Engineer: The target is a NIPSNAP domain-containing protein from Pseudonocardiaceae: MSAEHPIVARMRLLRRMGFHQDCIYDECFATVTVYFWRVWRGVRDAVLAYSADECSAYRVWAEDFDERNPFVVDADLRLWGRVGDFLDVTAELLSLAHPRAPGHFPSGQPPAR

The starting binder is a nanobody: QVQLVESGGGLVQAGGSLRLSCAASGSTSNLHKMGWYRQAPGKQRDFLAVILRGGSTRYADSVKGRFTISRDNAKNTAYLQMNSLKVEDTAVYYCAARLLDRRPRVYWGQGTQVTVSS

How does it sit?

Analyst: Numbered sequentially, binder K33, F47, V50, A96, R98 and V106 surround target F29, with K33 and R98 also forming salt bridges to target D26. CDR2 meets target Y50 and E54, and CDR3 reaches target N69 and F71. All structures and binding effects here are computed, not measured.

Engineer: R98→E replaces the arginine against target D26 and F29. Is this mutant a weaker or stronger partner?

Analyst: Much weaker, the prediction says, with no reliable pose. Reversing the charge probably turns attraction to target D26 into repulsion.

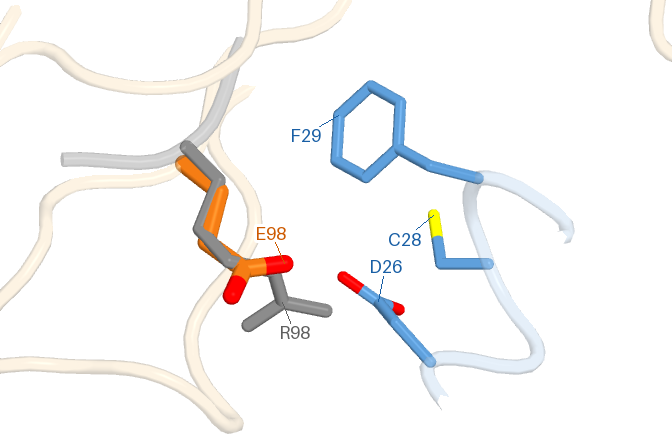
R98→E beside target D26 and F29, with the old side chain gray, the new orange and target residues blue. In every panel, a dashed line is a polar contact in that particular model; the text counts only contacts that most of the models share.

Engineer: Take H32→Y, L52→W, G54→Y and D101→Y. Binder H32 and L52 touch target Y50, while the G54 and D101 backbones bond to target E54 and N69. Predict the consequence for engagement.

Analyst: Predicted engagement is far weaker, without a settled pose. Four larger aromatics may crowd the interface.

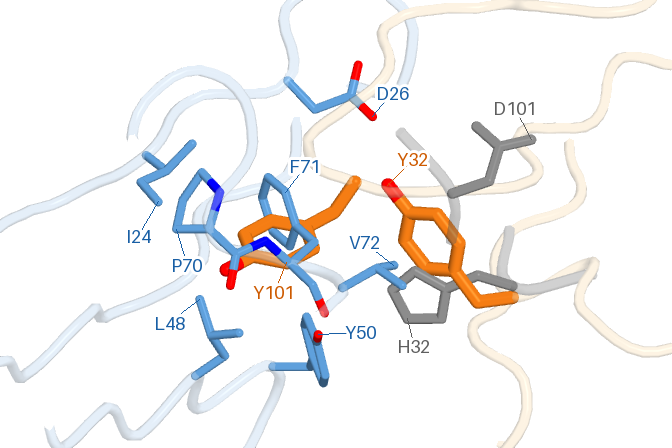
D101→Y and H32→Y overlaid on the earlier pose, with target Y50 and F71.

Engineer: L52→W and L100→V change contacts with target Y50, G55→D a glycine grazing target E54, and V106→Y a contact with target C28 and F29. Affinity-enhancing or reducing?

Analyst: Expected to be strongly reducing. No dependable pose emerges; added bulk is plausible, but no substitution is isolated.

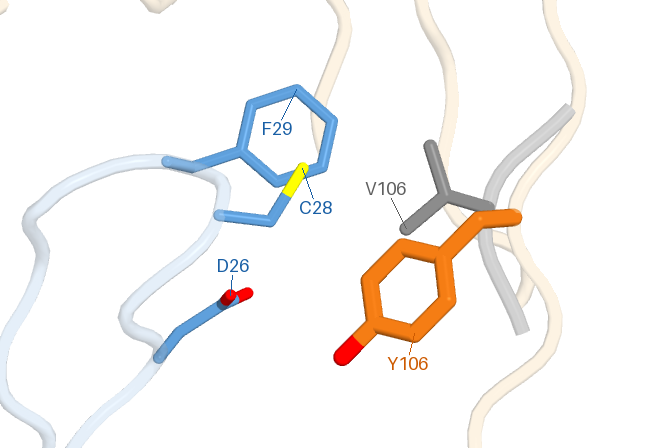
V106→Y overlaid on the earlier pose, with target C28 and F29.

Engineer: V50→F and A96→T alter residues touching target F29, L52→N one on target Y50, and R102→K one bridging to target D66. Weaker or stronger?

Analyst: Much weaker in the model, with placement uncertain. Larger side chains may leave target F29 too little room.

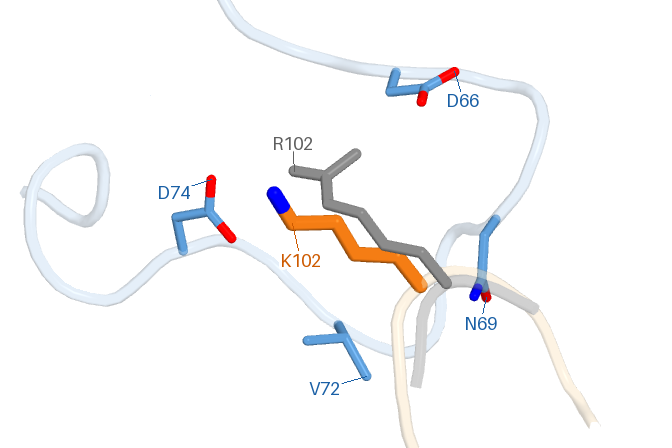
R102→K overlaid on the earlier pose, with target D66 and N69.

Engineer: L52→D alone replaces the leucine lying against target Y50 and E54. What happens to engagement?

Analyst: It is predicted to fall sharply, leaving no convincing pose. Aspartate likely sacrifices hydrophobic packing and brings negative charge beside target E54.

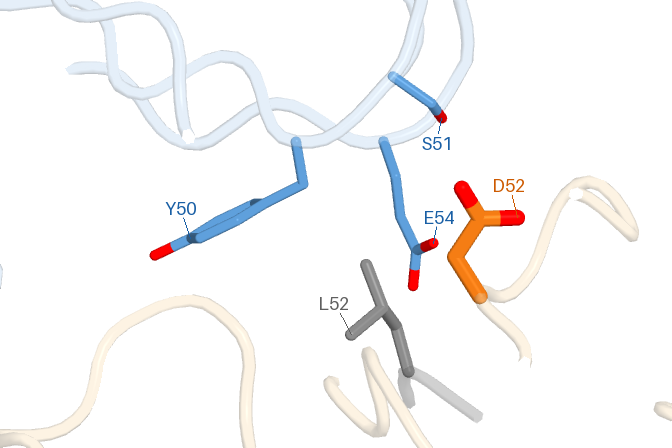
L52→D with target Y50, S51 and E54.

Engineer: Consider G35→F, G54→E, D101→P and R102→D. The originals respectively graze target F29, bond to target E54 and N69, and pair with target D66. Enhancing or reducing?

Analyst: Expected to be greatly reducing, with no trustworthy pose. New acids facing target acids could contribute, as could proline's missing backbone NH.

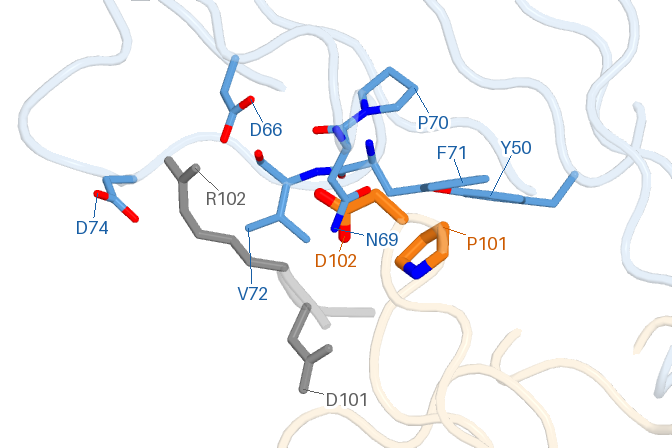
R102→D and D101→P overlaid on the earlier pose, with target D66 and N69.

Engineer: P104→N changes a CDR3 proline with no lasting target contact. Weaker or stronger?

Analyst: Stronger, by prediction, so this becomes the template, the design that later substitutions build on. Binder N104 makes no steady contact either, but S56 gains a hydrogen bond to target E54. Removing proline may let the loop settle differently.

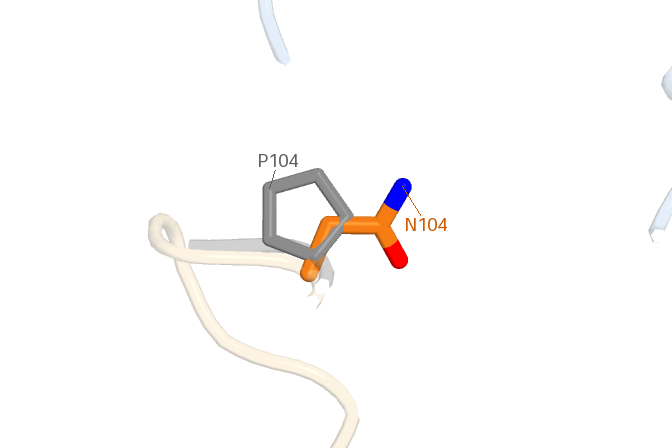
P104→N, with no target residue near enough to draw.

Engineer: R105→P alters its neighbor, also without a steady contact. Predict the consequence.

Analyst: Stronger modelled engagement, and the template takes it. Binder P105 stays off the target, but D101 now rests against target N69, and R102 reaches target D26 and F71, while L100 loses its packing against that phenylalanine. Proline may restrain CDR3 in a useful shape.

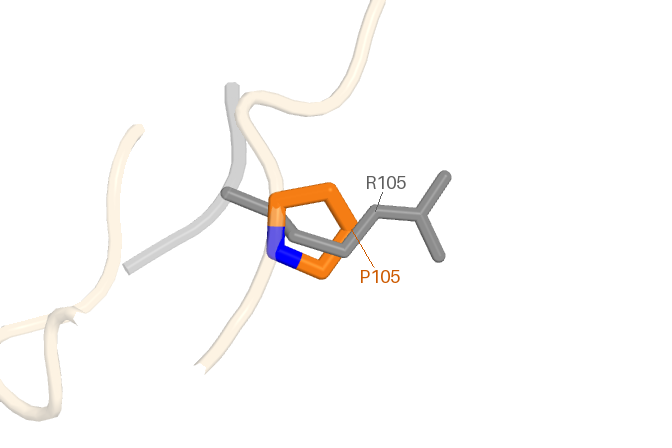
R105→P, with no target residue near enough to draw.

Engineer: R102→P replaces the arginine now contacting target D26, N69 and F71. Enhancing or reducing?

Analyst: Expected to be reducing. Proline still touches target F71, but can supply neither the salt bridge nor a backbone NH. Losing the bonds to target D26 and N69 probably matters, and binder R103 also loses its bridge to target D66.

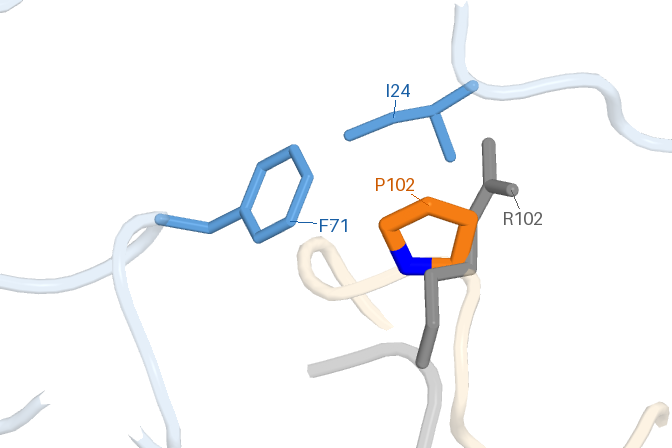
R102→P with target I24 and F71, the old binder overlaid on the new pose.

Engineer: Take G35→D, L52→V, R53→G and D101→K. Binder G35 and R53 skim target F29 and E54 respectively, L52 meets target Y50, and D101 bonds to target N69. Weaker or stronger?

Analyst: Far weaker, as computed. Without a credible pose, the contacts cannot say why.

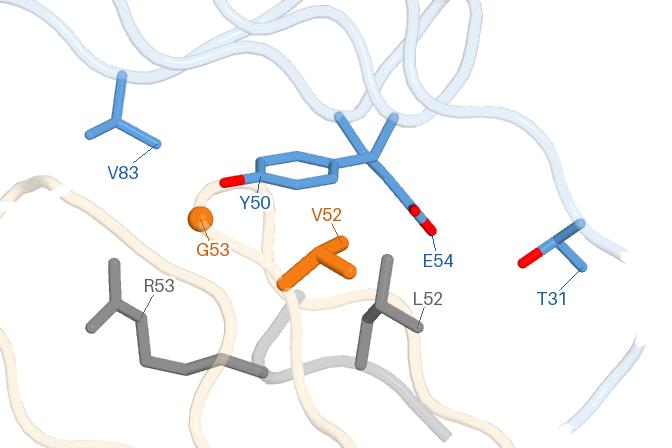
L52→V and R53→G with target Y50 and E54.

Engineer: Now H32→Q, G54→A, R58→N and L100→I. Binder H32 touches target Y50, which L100 only brushes; G54 bonds to target E54, and R58 to the backbone of target A30. What happens to engagement?

Analyst: It is predicted to strengthen, and all four enter the template. Binder Q32 and I100 lie against target Y50, A54 adds packing on target D53 and E54, and N58 keeps the backbone bond, although S56 loses its hydrogen bonds. Snugger packing may explain it, but no single substitution can take the credit.

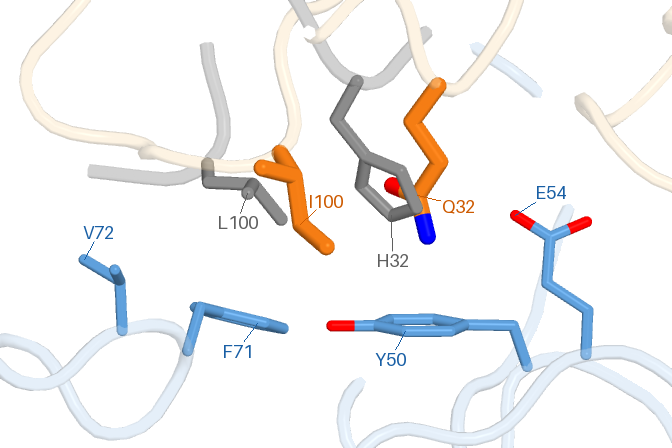
L100→I and H32→Q with target Y50, E54 and F71.

Engineer: L99→V shortens a CDR3 residue with no persistent target contact. Enhancing or reducing?

Analyst: Expected to be sharply reducing. Valine makes no steady contact either. Binder Q32 gains target E54, but D101 and R102 lose their packing on target V72 and F71. Branching close to the backbone may reshape the loop.

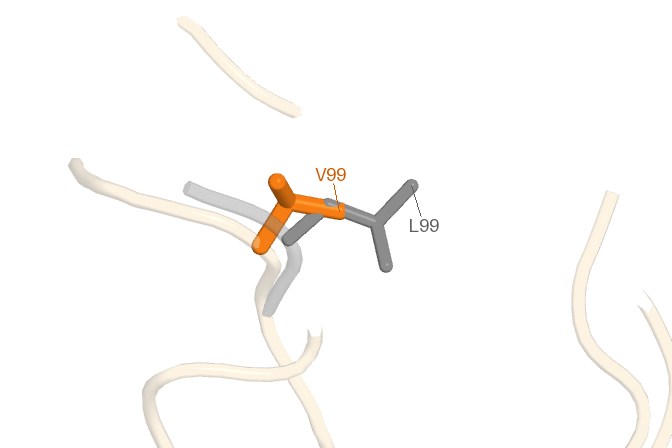
L99→V, with no target residue near enough to draw.

Engineer: G35→N, A54→K, R98→K and I100→R change residues beside target F29, E54, D26 and Y50, respectively. Weaker or stronger?

Analyst: Much weaker in prediction, with no clear placement. Adding positive charge near an acidic surface apparently isn't enough; shape may matter too.

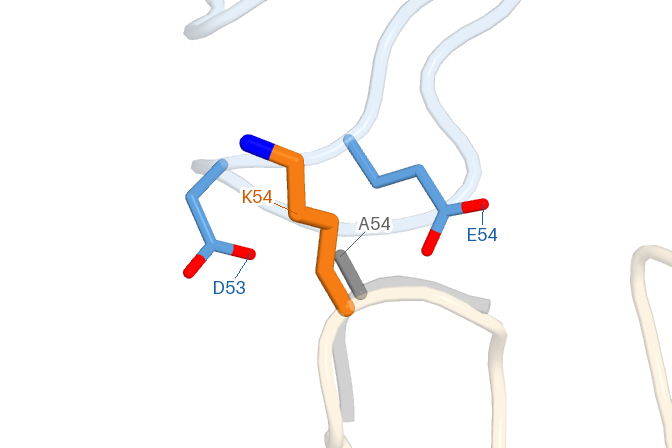
A54→K with target D53 and E54.

Engineer: Consider R53→S, N58→K, A97→P and R98→F. Binder R53 and N58 bond to target E54 and A30, A97 grazes target F29, and R98 pairs with target D26. Predict the consequence.

Analyst: Far weaker computed engagement, with the pose unresolved. The missing salt bridge and a proline at CDR3's base are both suspects.

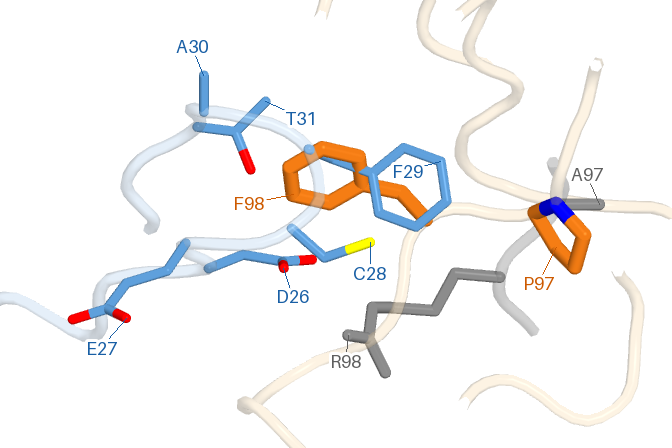
R98→F and A97→P overlaid on the earlier pose, with target D26 and F29.

Engineer: V50→W enlarges a residue against target F29 and T31. Enhancing or reducing?

Analyst: Expected to be heavily reducing. Tryptophan keeps both contacts and adds a hydrogen bond to target F29's backbone. However, binder F47 loses target F29 and A30, and binder N58 loses its bond, suggesting the large ring displaces its neighbors.

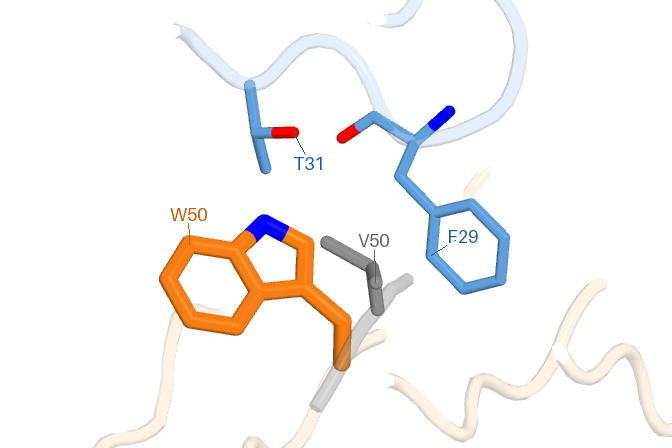
V50→W with target F29 and T31.

Engineer: R102→K swaps the arginine that, in this template, rests on target F71. Weaker or stronger?

Analyst: Much weaker, the model says. Lysine keeps that packing and bonds to target Y25's backbone, while binder N58 loses target A30. These contacts don't readily explain so large a drop.

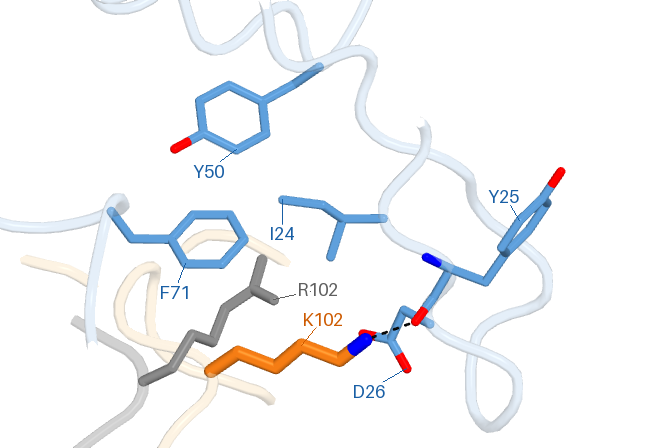
R102→K with target Y25, D26 and F71.

Engineer: L52→F, N58→I, R98→S and V106→R replace residues contacting target Y50, A30, D26 and C28, respectively. What happens to engagement?

Analyst: It is predicted to drop steeply, with no reliable pose. Serine cannot form the salt bridge, and arginine may suit the nonpolar target C28 and F29 poorly, though the effects can't be separated.

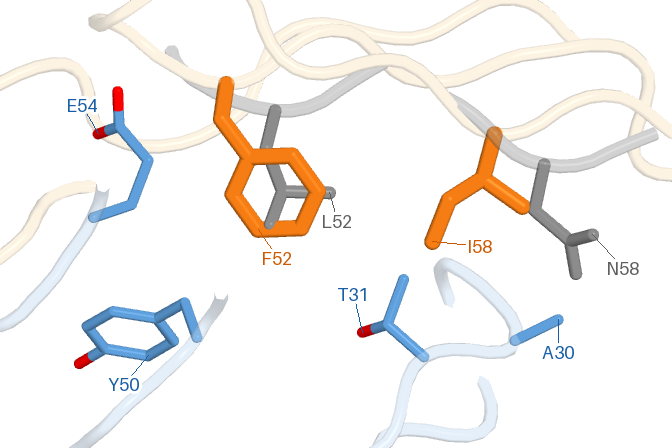
L52→F and N58→I with target A30, Y50 and E54.

Engineer: Q32→H and I100→L restore the original residues at target Y50, alongside T57→A, which is off the interface, and R98→E, facing target D26. Enhancing or reducing?

Analyst: Expected to be strongly reducing. Binder E98 still touches target F29 but sits near the like-charged target D26, and contacts with target A30, T31 and V72 are lost. Repulsion is a likely contributor, given how R98→E fares alone.

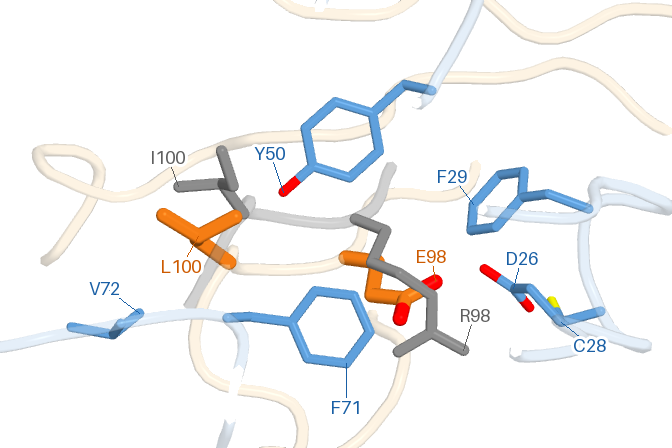
R98→E and I100→L with target D26, F29 and Y50.

Engineer: L52→I moves a branch on the side chain touching target Y50. Weaker or stronger?

Analyst: Weaker, by prediction. Isoleucine keeps that contact and adds target E54, so the contacts don't explain it. Leucine's shape may simply fit better.

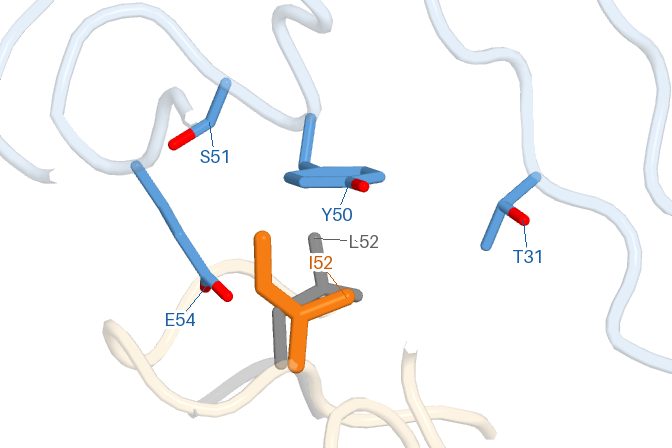
L52→I with target Y50 and E54.

Engineer: Which design comes out best overall?

Analyst: The template carrying H32→Q, G54→A, R58→N, L100→I, P104→N and R105→P. It is predicted to bind far better than the start, with a confidently modelled interface: QVQLVESGGGLVQAGGSLRLSCAASGSTSNLQKMGWYRQAPGKQRDFLAVILRAGSTNYADSVKGRFTISRDNAKNTAYLQMNSLKVEDTAVYYCAARLIDRRNPVYWGQGTQVTVSS

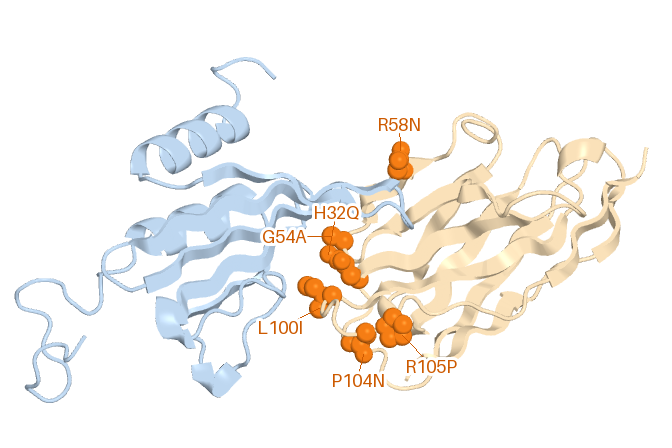
The final complex, target pale blue and binder pale orange, with side chains that differ from the start as orange spheres.

Engineer: What does this target want from a binder?

Analyst: The predictions favor a close-fitting, largely nonpolar cradle for target C28 and F29, built from binder Y37, F47, V50, A96, V106 and W108, with positive K33 and R98 facing target D26. Target Y50 is met by medium-sized binder Q32, L52 and I100. Small binder A54 fits against target D53 and E54, and polar N58 bonds to target A30's backbone, though the substitutions at 32, 54, 58 and 100 are supported only as a group.

In CDR3, binder D101 meets target N69 and V72, R102 lies on target F71, and R103 pairs with target D74. The predictions also favor binder L99, N104 and P105, presumably for loop shape. They disfavor acids at binder 52 and 98, tryptophan at 50 and proline at 102, and even the conservative L52→I, L99→V and R102→K.